# Reading a nanobody interface on integration host factor alpha

A lone tryptophan sits on a loop of bacterial integration host factor subunit alpha, part of a DNA-bending protein. It marks one end of the site considered here, which runs across strands rich in arginine and lysine to a hydrophobic patch beside a helix.

Target sequence: MNKAHIVESLRRKFSSEGAGKPVQRPLFPEMQSRGLTKRRAAQIVDSLFEIIKGRLEKGEDVLITGFGRFKVRFKWARKGRHPQTGESIIIPSRKTVVFQASRKLKDKINGVEDKKPGARS

Starting nanobody sequence: EVQLVESGGGVVQPGGSLRLSCAASGFDFDREDMYWYRQAAGIERELIASIEFDGDTNDADSVKGRFTISRDNSENTMYLQMNSLRAEDTGLYYCVKAFVYDIATGGYSSVWGQGTLVTVSS

Structure prediction before any mutation:
Amino acid sequence: MNKAHIVESLRRKFSSEGAGKPVQRPLFPEMQSRGLTKRRAAQIVDSLFEIIKGRLEKGEDVLITGFGRFKVRFKWARKGRHPQTGESIIIPSRKTVVFQASRKLKDKINGVEDKKPGARS
Amino acid sequence: EVQLVESGGGVVQPGGSLRLSCAASGFDFDREDMYWYRQAAGIERELIASIEFDGDTNDADSVKGRFTISRDNSENTMYLQMNSLRAEDTGLYYCVKAFVYDIATGGYSSVWGQGTLVTVSS
């Protein structure tokens, strides 16, 4: 699954395209929207990732409660070995990003019950 | 309440050693990456060492080979072993928990200890 698939999934979820009936008396004019277009769905997804990237660039972790945390790690330059040739090389300084899944996400992936009391200890 | 309490600072001669400790409480220490920063007079705080929750370490070039960061998750404590100290190592040393932005709330948090003073002078 890639970004284009995510955009389409979001579009389908919030689209009235061929599926919805018009709301006869909406509470607010905005509720008469024809749903989410592909273009607007793409803009939302792009904006979400640009916000995340901007914080990570500043060296901040990004927490998404119930999902996980993107962690920024800084690596200073060091000597290393080329993995295929064994030659000594300089590994340059860099920032890296790792993902730490929330406990809730880990439990879901492993099929553990949501109410299991010991899952937190 | 999240707390970080540094200790082990003091006055030492050039070439000497000190071991700093950071006692952590109020959060799940073994899920957190932890950092040592230092601040000399008139200089911005600088990151000097980090230790990831899984034990991988990183050191700034200015301290590489002289300082060793470590952690003991059973004691909720991070350490900085400082060897071969130099006058330029003088400063206030801070234990720091990672800086976090919560995307859902827009909330931002970082937690710093109060600092422990290290003075290297003849």

All structures and outcomes below are computational predictions, evaluated at the interface rather than measured. Each mutant is compared with the working design, the best variant up to that point. Mutations are always in the nanobody, whose binding loops are CDR1, CDR2 and CDR3.

## CDR2 and the basic strand

What does E to F at position 52 do in CDR2?

Result: The mutation is predicted to boost binding greatly and enters the working design. Glutamate forms salt bridges with target R73 and K75, which phenylalanine gives up while still resting against R73. Binder F53 also gains contact with target V98. A flat ring may suit the arginine's broad face better than an opposite charge does.

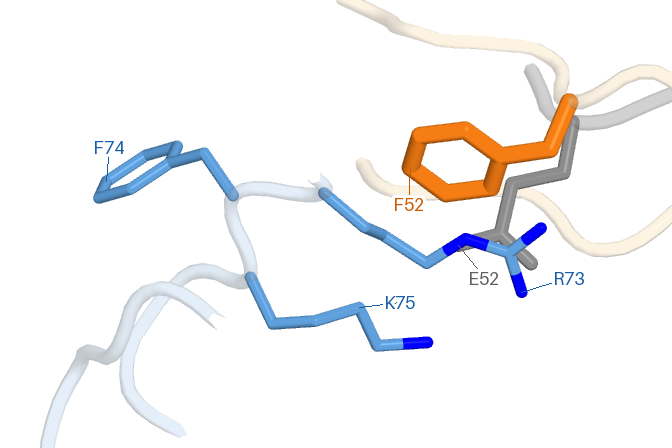
E to F at position 52, with the old side chain gray, the new one orange, and target R73, F74 and K75 blue. Throughout, dashed lines are the polar contacts of just the one model drawn; a bond that most other predictions lack is treated as absent in the text.

## CDR3 and the acidic strand edge

How does F to N at position 99 fare?

Result: It is computed to be favorable and is carried forward. Either residue makes a backbone hydrogen bond with target D61, so the contacts do not explain the gain. A small polar side chain may be more comfortable near this charged edge.

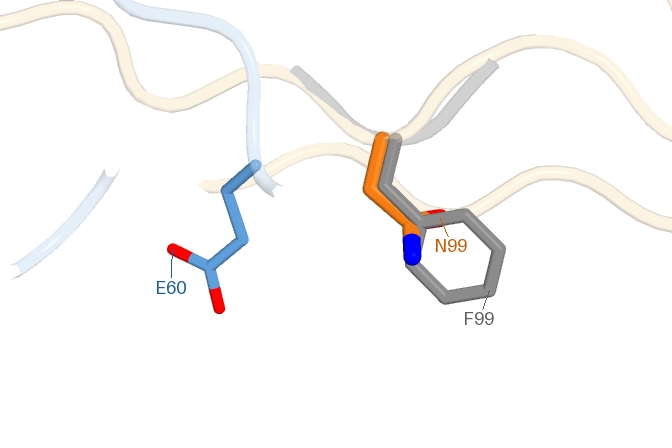
F to N at position 99, beside target E60.

What about N to L at position 99?

Result: The calculation disfavors it, so asparagine stays. Leucine keeps the backbone bond and adds contact with target E60, while binder I103 loses touch with target L48. Both hydrophobic residues trail asparagine, suggesting a preference for polarity here.

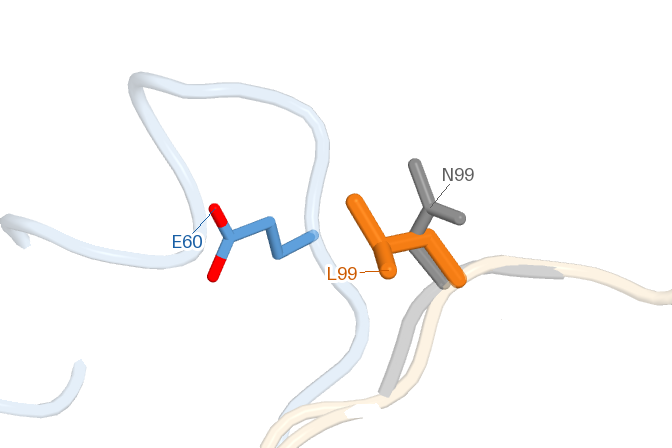
N to L at position 99, beside target E60.

## CDR1 and the basic helix

What happens with R to E at position 31?

Result: This charge reversal is predicted to diminish binding and is dropped. Although arginine lies near the positive target residues R103 and K106, it leans against target Q100 and R103 and hydrogen-bonds with Q100 and the A101 backbone. Glutamate retains only a backbone hydrogen bond to target K71, and binder D30 loses its salt bridge to R103. Arginine's contacts apparently outweigh the repulsion.

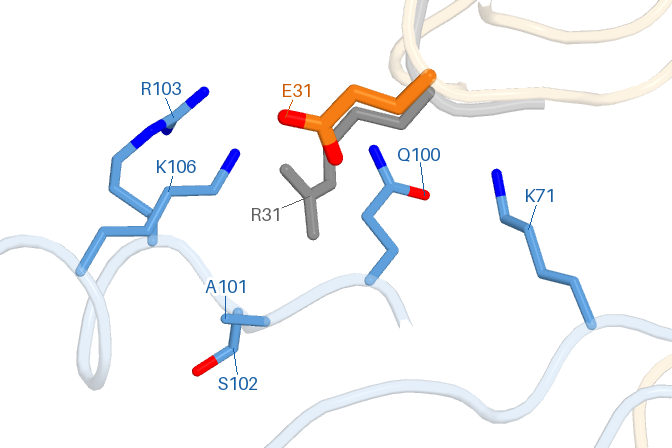
R to E at position 31, with target K71, Q100, A101, R103 and K106.

## CDR2 from the tryptophan loop to the strand

How does the interface respond to N to Y at position 58?

Result: The mutant is computed to be unfavorable and is set aside. Tyrosine still lies against target K75 and W76, but lacks asparagine's hydrogen bonds to the target backbone at F74 and W76. The salt bridge from binder D56 to K75 also disappears. This spot seems to need a short side chain that can engage the backbone.

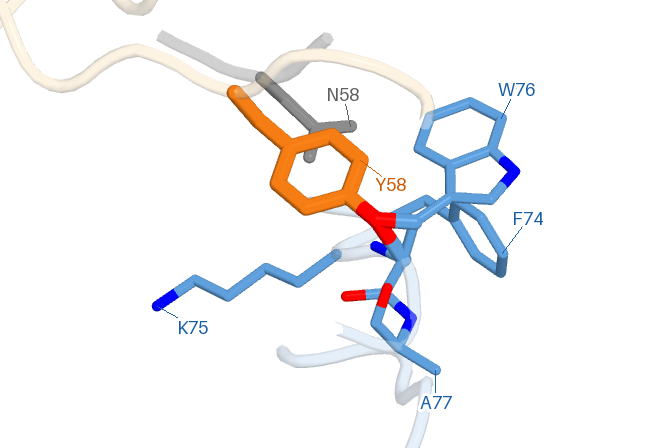
N to Y at position 58, with target F74, K75, W76 and A77.

What follows from F to D at position 52?

Result: It is strongly disfavored by the calculation, and phenylalanine remains. The aspartate mutant cannot be placed reliably on the target, so its contacts are unknown. Losing the ring's contact with target R73 is a plausible cause, but only a guess.

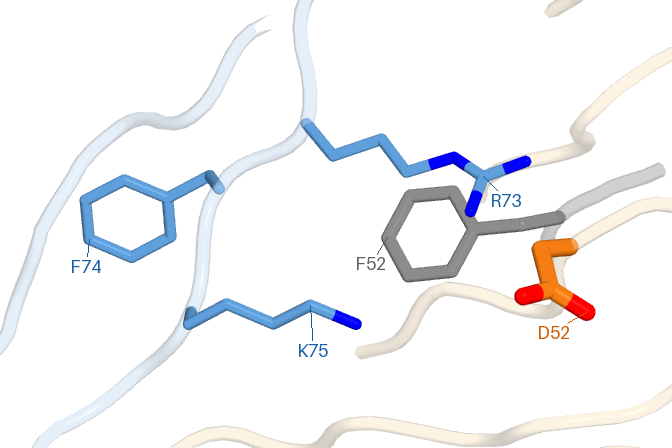
F to D at position 52, with target R73, F74 and K75.

## CDR3 beside the helix

What does Y to F at position 101 change?

Result: Predicted binding is about the same, and tyrosine is kept. Both rings rest on target R55, and both backbones pair with target D61 and L63. Binder I103 loses contact with target V62 at no evident cost. The hydroxyl looks dispensable.

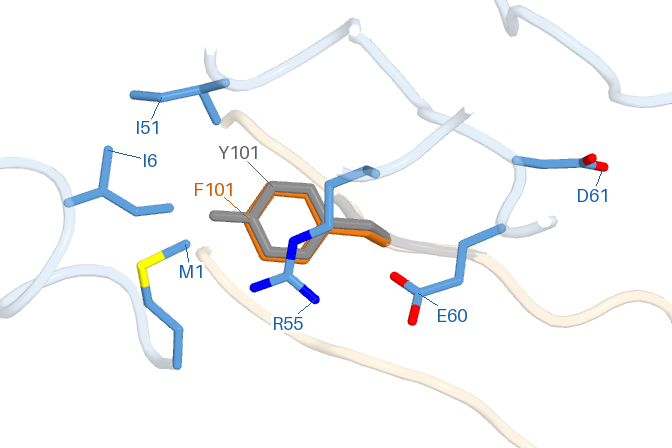
Y to F at position 101, with target residues including I51, R55, E60 and D61.

## CDR2 along the basic strand and loop

Where does N to D at position 58 lead?

Result: It is favored by the calculation and joins the working design. Aspartate stays against target K75 and W76 and keeps the hydrogen bond to the W76 backbone, though the one to F74 goes. Unlike tyrosine, it preserves asparagine's compact shape, and its negative charge probably suits the basic surroundings.

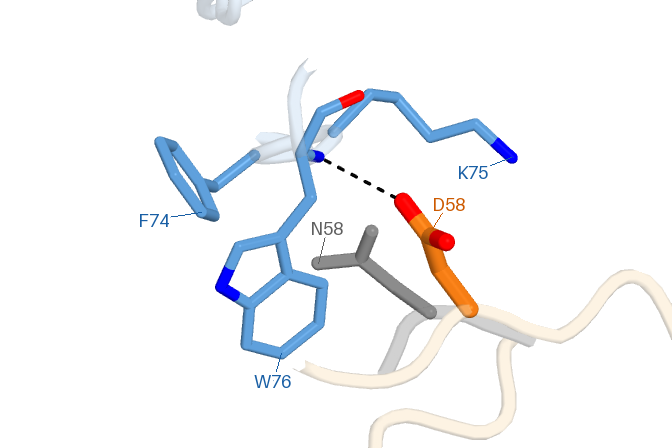
N to D at position 58, with target F74, K75 and W76.

With binder D58 in place, what does F to E at position 52 do?

Result: The reversion is predicted to diminish binding and is not kept. Salt bridges to target R73 and K75 return in place of the ring's contacts with those residues. Meanwhile, binder F53 leaves target V98, and binder D30 loses its bridge to target R103. Charge pairing again seems a poor trade for the fit around the ring.

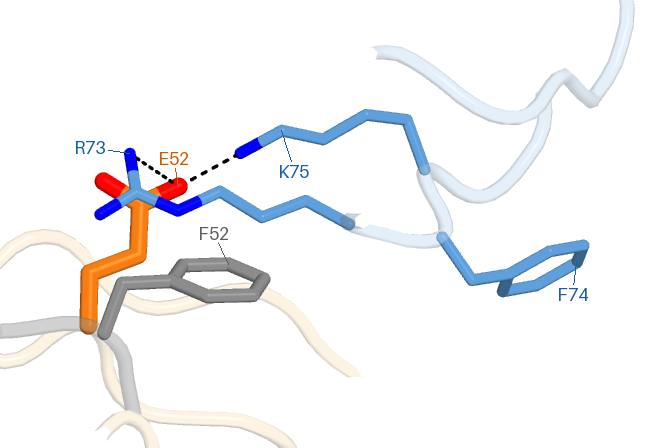
F to E at position 52, with target R73, F74 and K75.

And F to L at position 52?

Result: Leucine is computed to be unfavorable, leaving phenylalanine in place. It reaches target R73 but not K75. Binder F53 loses target V98, and binder D56 loses its salt bridge to R73. Hydrophobicity alone appears insufficient: glutamate and leucine both forfeit the V98 contact, hinting that the ring also positions its neighbor.

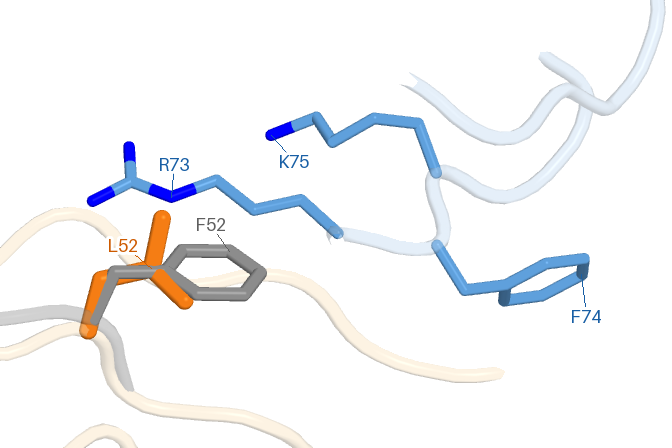
F to L at position 52, with target R73, F74 and K75.

## CDR3 between helix and strand

How does Y to F at position 101 behave now that the binder carries D58?

Result: It is again computed to be neutral, and tyrosine stays. Contact with target R55 and backbone bonds to target D61 and L63 all persist, consistent with the ring mattering more than its hydroxyl.

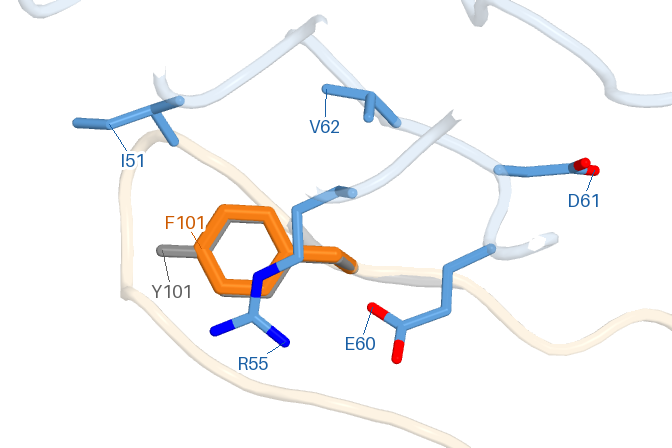
Y to F at position 101, with target I51, R55, E60, D61 and V62.

What about Y to G at position 101?

Result: The calculation disfavors glycine, which is dropped. Its backbone still bonds to target D61, but the contact with target R55 and the bond to L63 vanish, as does the bond from binder N99 to D61. An aromatic side chain may steady the loop for backbone pairing, whereas glycine lets it flex.

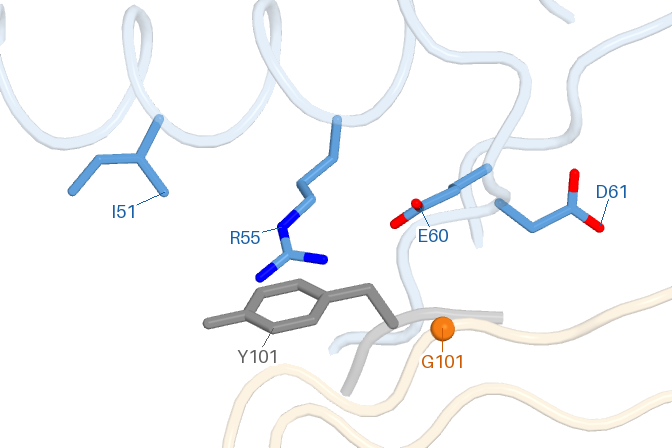
Y to G at position 101, with target I51, R55, E60 and D61.

What is the effect of Y to T at position 108?

Result: Predicted binding hardly moves, and the working design is unchanged. Tyrosine lies against target E60, while threonine only grazes E60 and R55. Binder Y101 gains contact with target I51, which may compensate, or position 108 may simply contribute little.

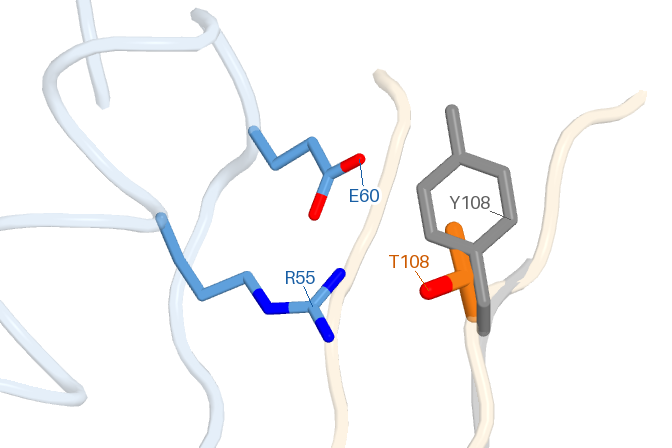
Y to T at position 108, with target R55 and E60.

## CDR2 near the tryptophan

How does D to L at position 59 turn out?

Result: The calculation shows no clear preference, so aspartate remains. Either side chain merely brushes target W76, which probably explains why such different chemistry is tolerated. A new backbone hydrogen bond from binder T57 to target K75 brings no evident benefit.

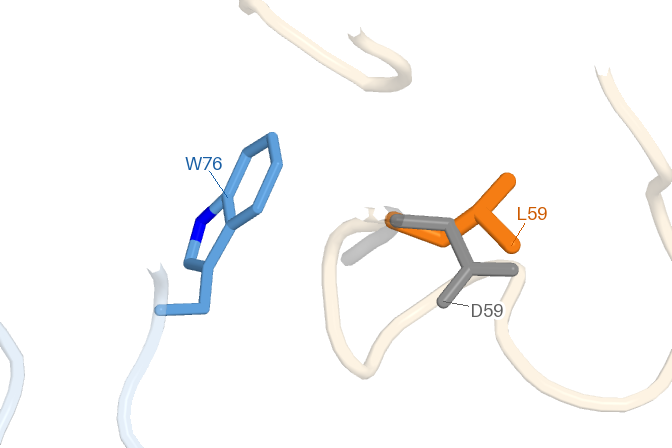
D to L at position 59, beside target W76.

## CDR3 in the hydrophobic patch

What comes of I to M at position 103?

Result: The mutation is computed to be about neutral, and isoleucine is retained. Isoleucine nestles among target L48, I51, I52, V62 and I64. Methionine reaches all but L48 and keeps the backbone bond to target L63, so the patch seems to accept either nonpolar shape.

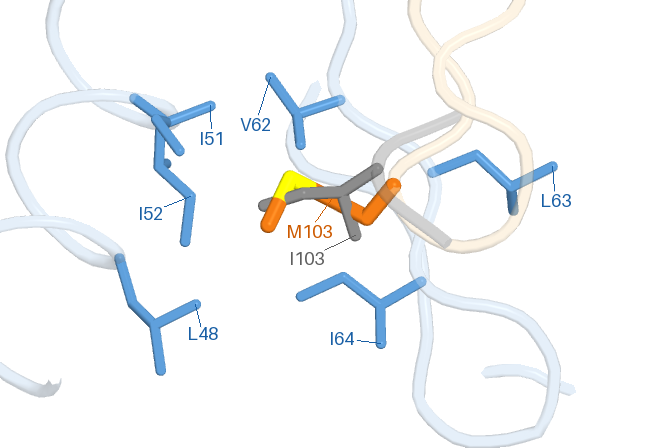
I to M at position 103, with target L48, I51, I52, V62, L63 and I64.

## The whole interface

The best design overall combines E to F at position 52, N to D at position 58 and F to N at position 99. It is predicted to bind far better than the start, with a confidently modelled interface.

Final nanobody sequence: EVQLVESGGGVVQPGGSLRLSCAASGFDFDREDMYWYRQAAGIERELIASIFFDGDTDDADSVKGRFTISRDNSENTMYLQMNSLRAEDTGLYYCVKANVYDIATGGYSSVWGQGTLVTVSS

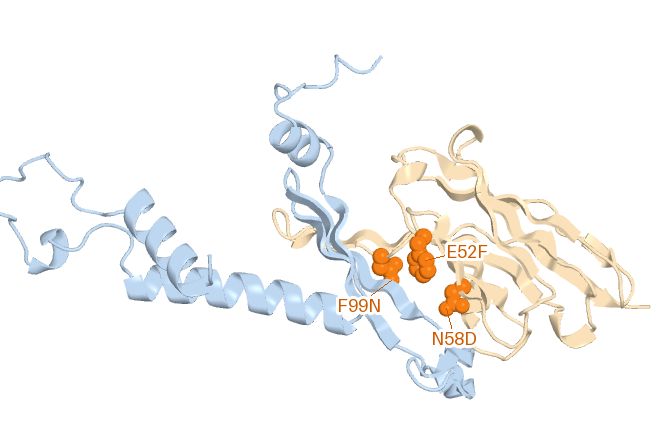
The final complex, with the target pale blue, the binder pale orange, and side chains that differ from the start as orange spheres.

## What this target wants

Along the target's basic strand and tryptophan loop, the predictions favor an aromatic ring at binder position 52, against R73 and K75, and a compact, acidic hydrogen-bonding residue at 58. In CDR1, they prefer arginine to glutamate at 31, despite the positive charges nearby.

In CDR3, they favor backbone pairing with target D61 and L63, supported by a small polar residue at 99, tyrosine or phenylalanine at 101, and isoleucine or methionine at 103. Binder positions 59 and 108 tolerate the substitutions tried.

The calculations argue against acids or leucine at 52, tyrosine at 58, bulky hydrophobic residues at 99 and glycine at 101. Even on this basic surface, added negative charge is favored only where it largely preserves the existing fit.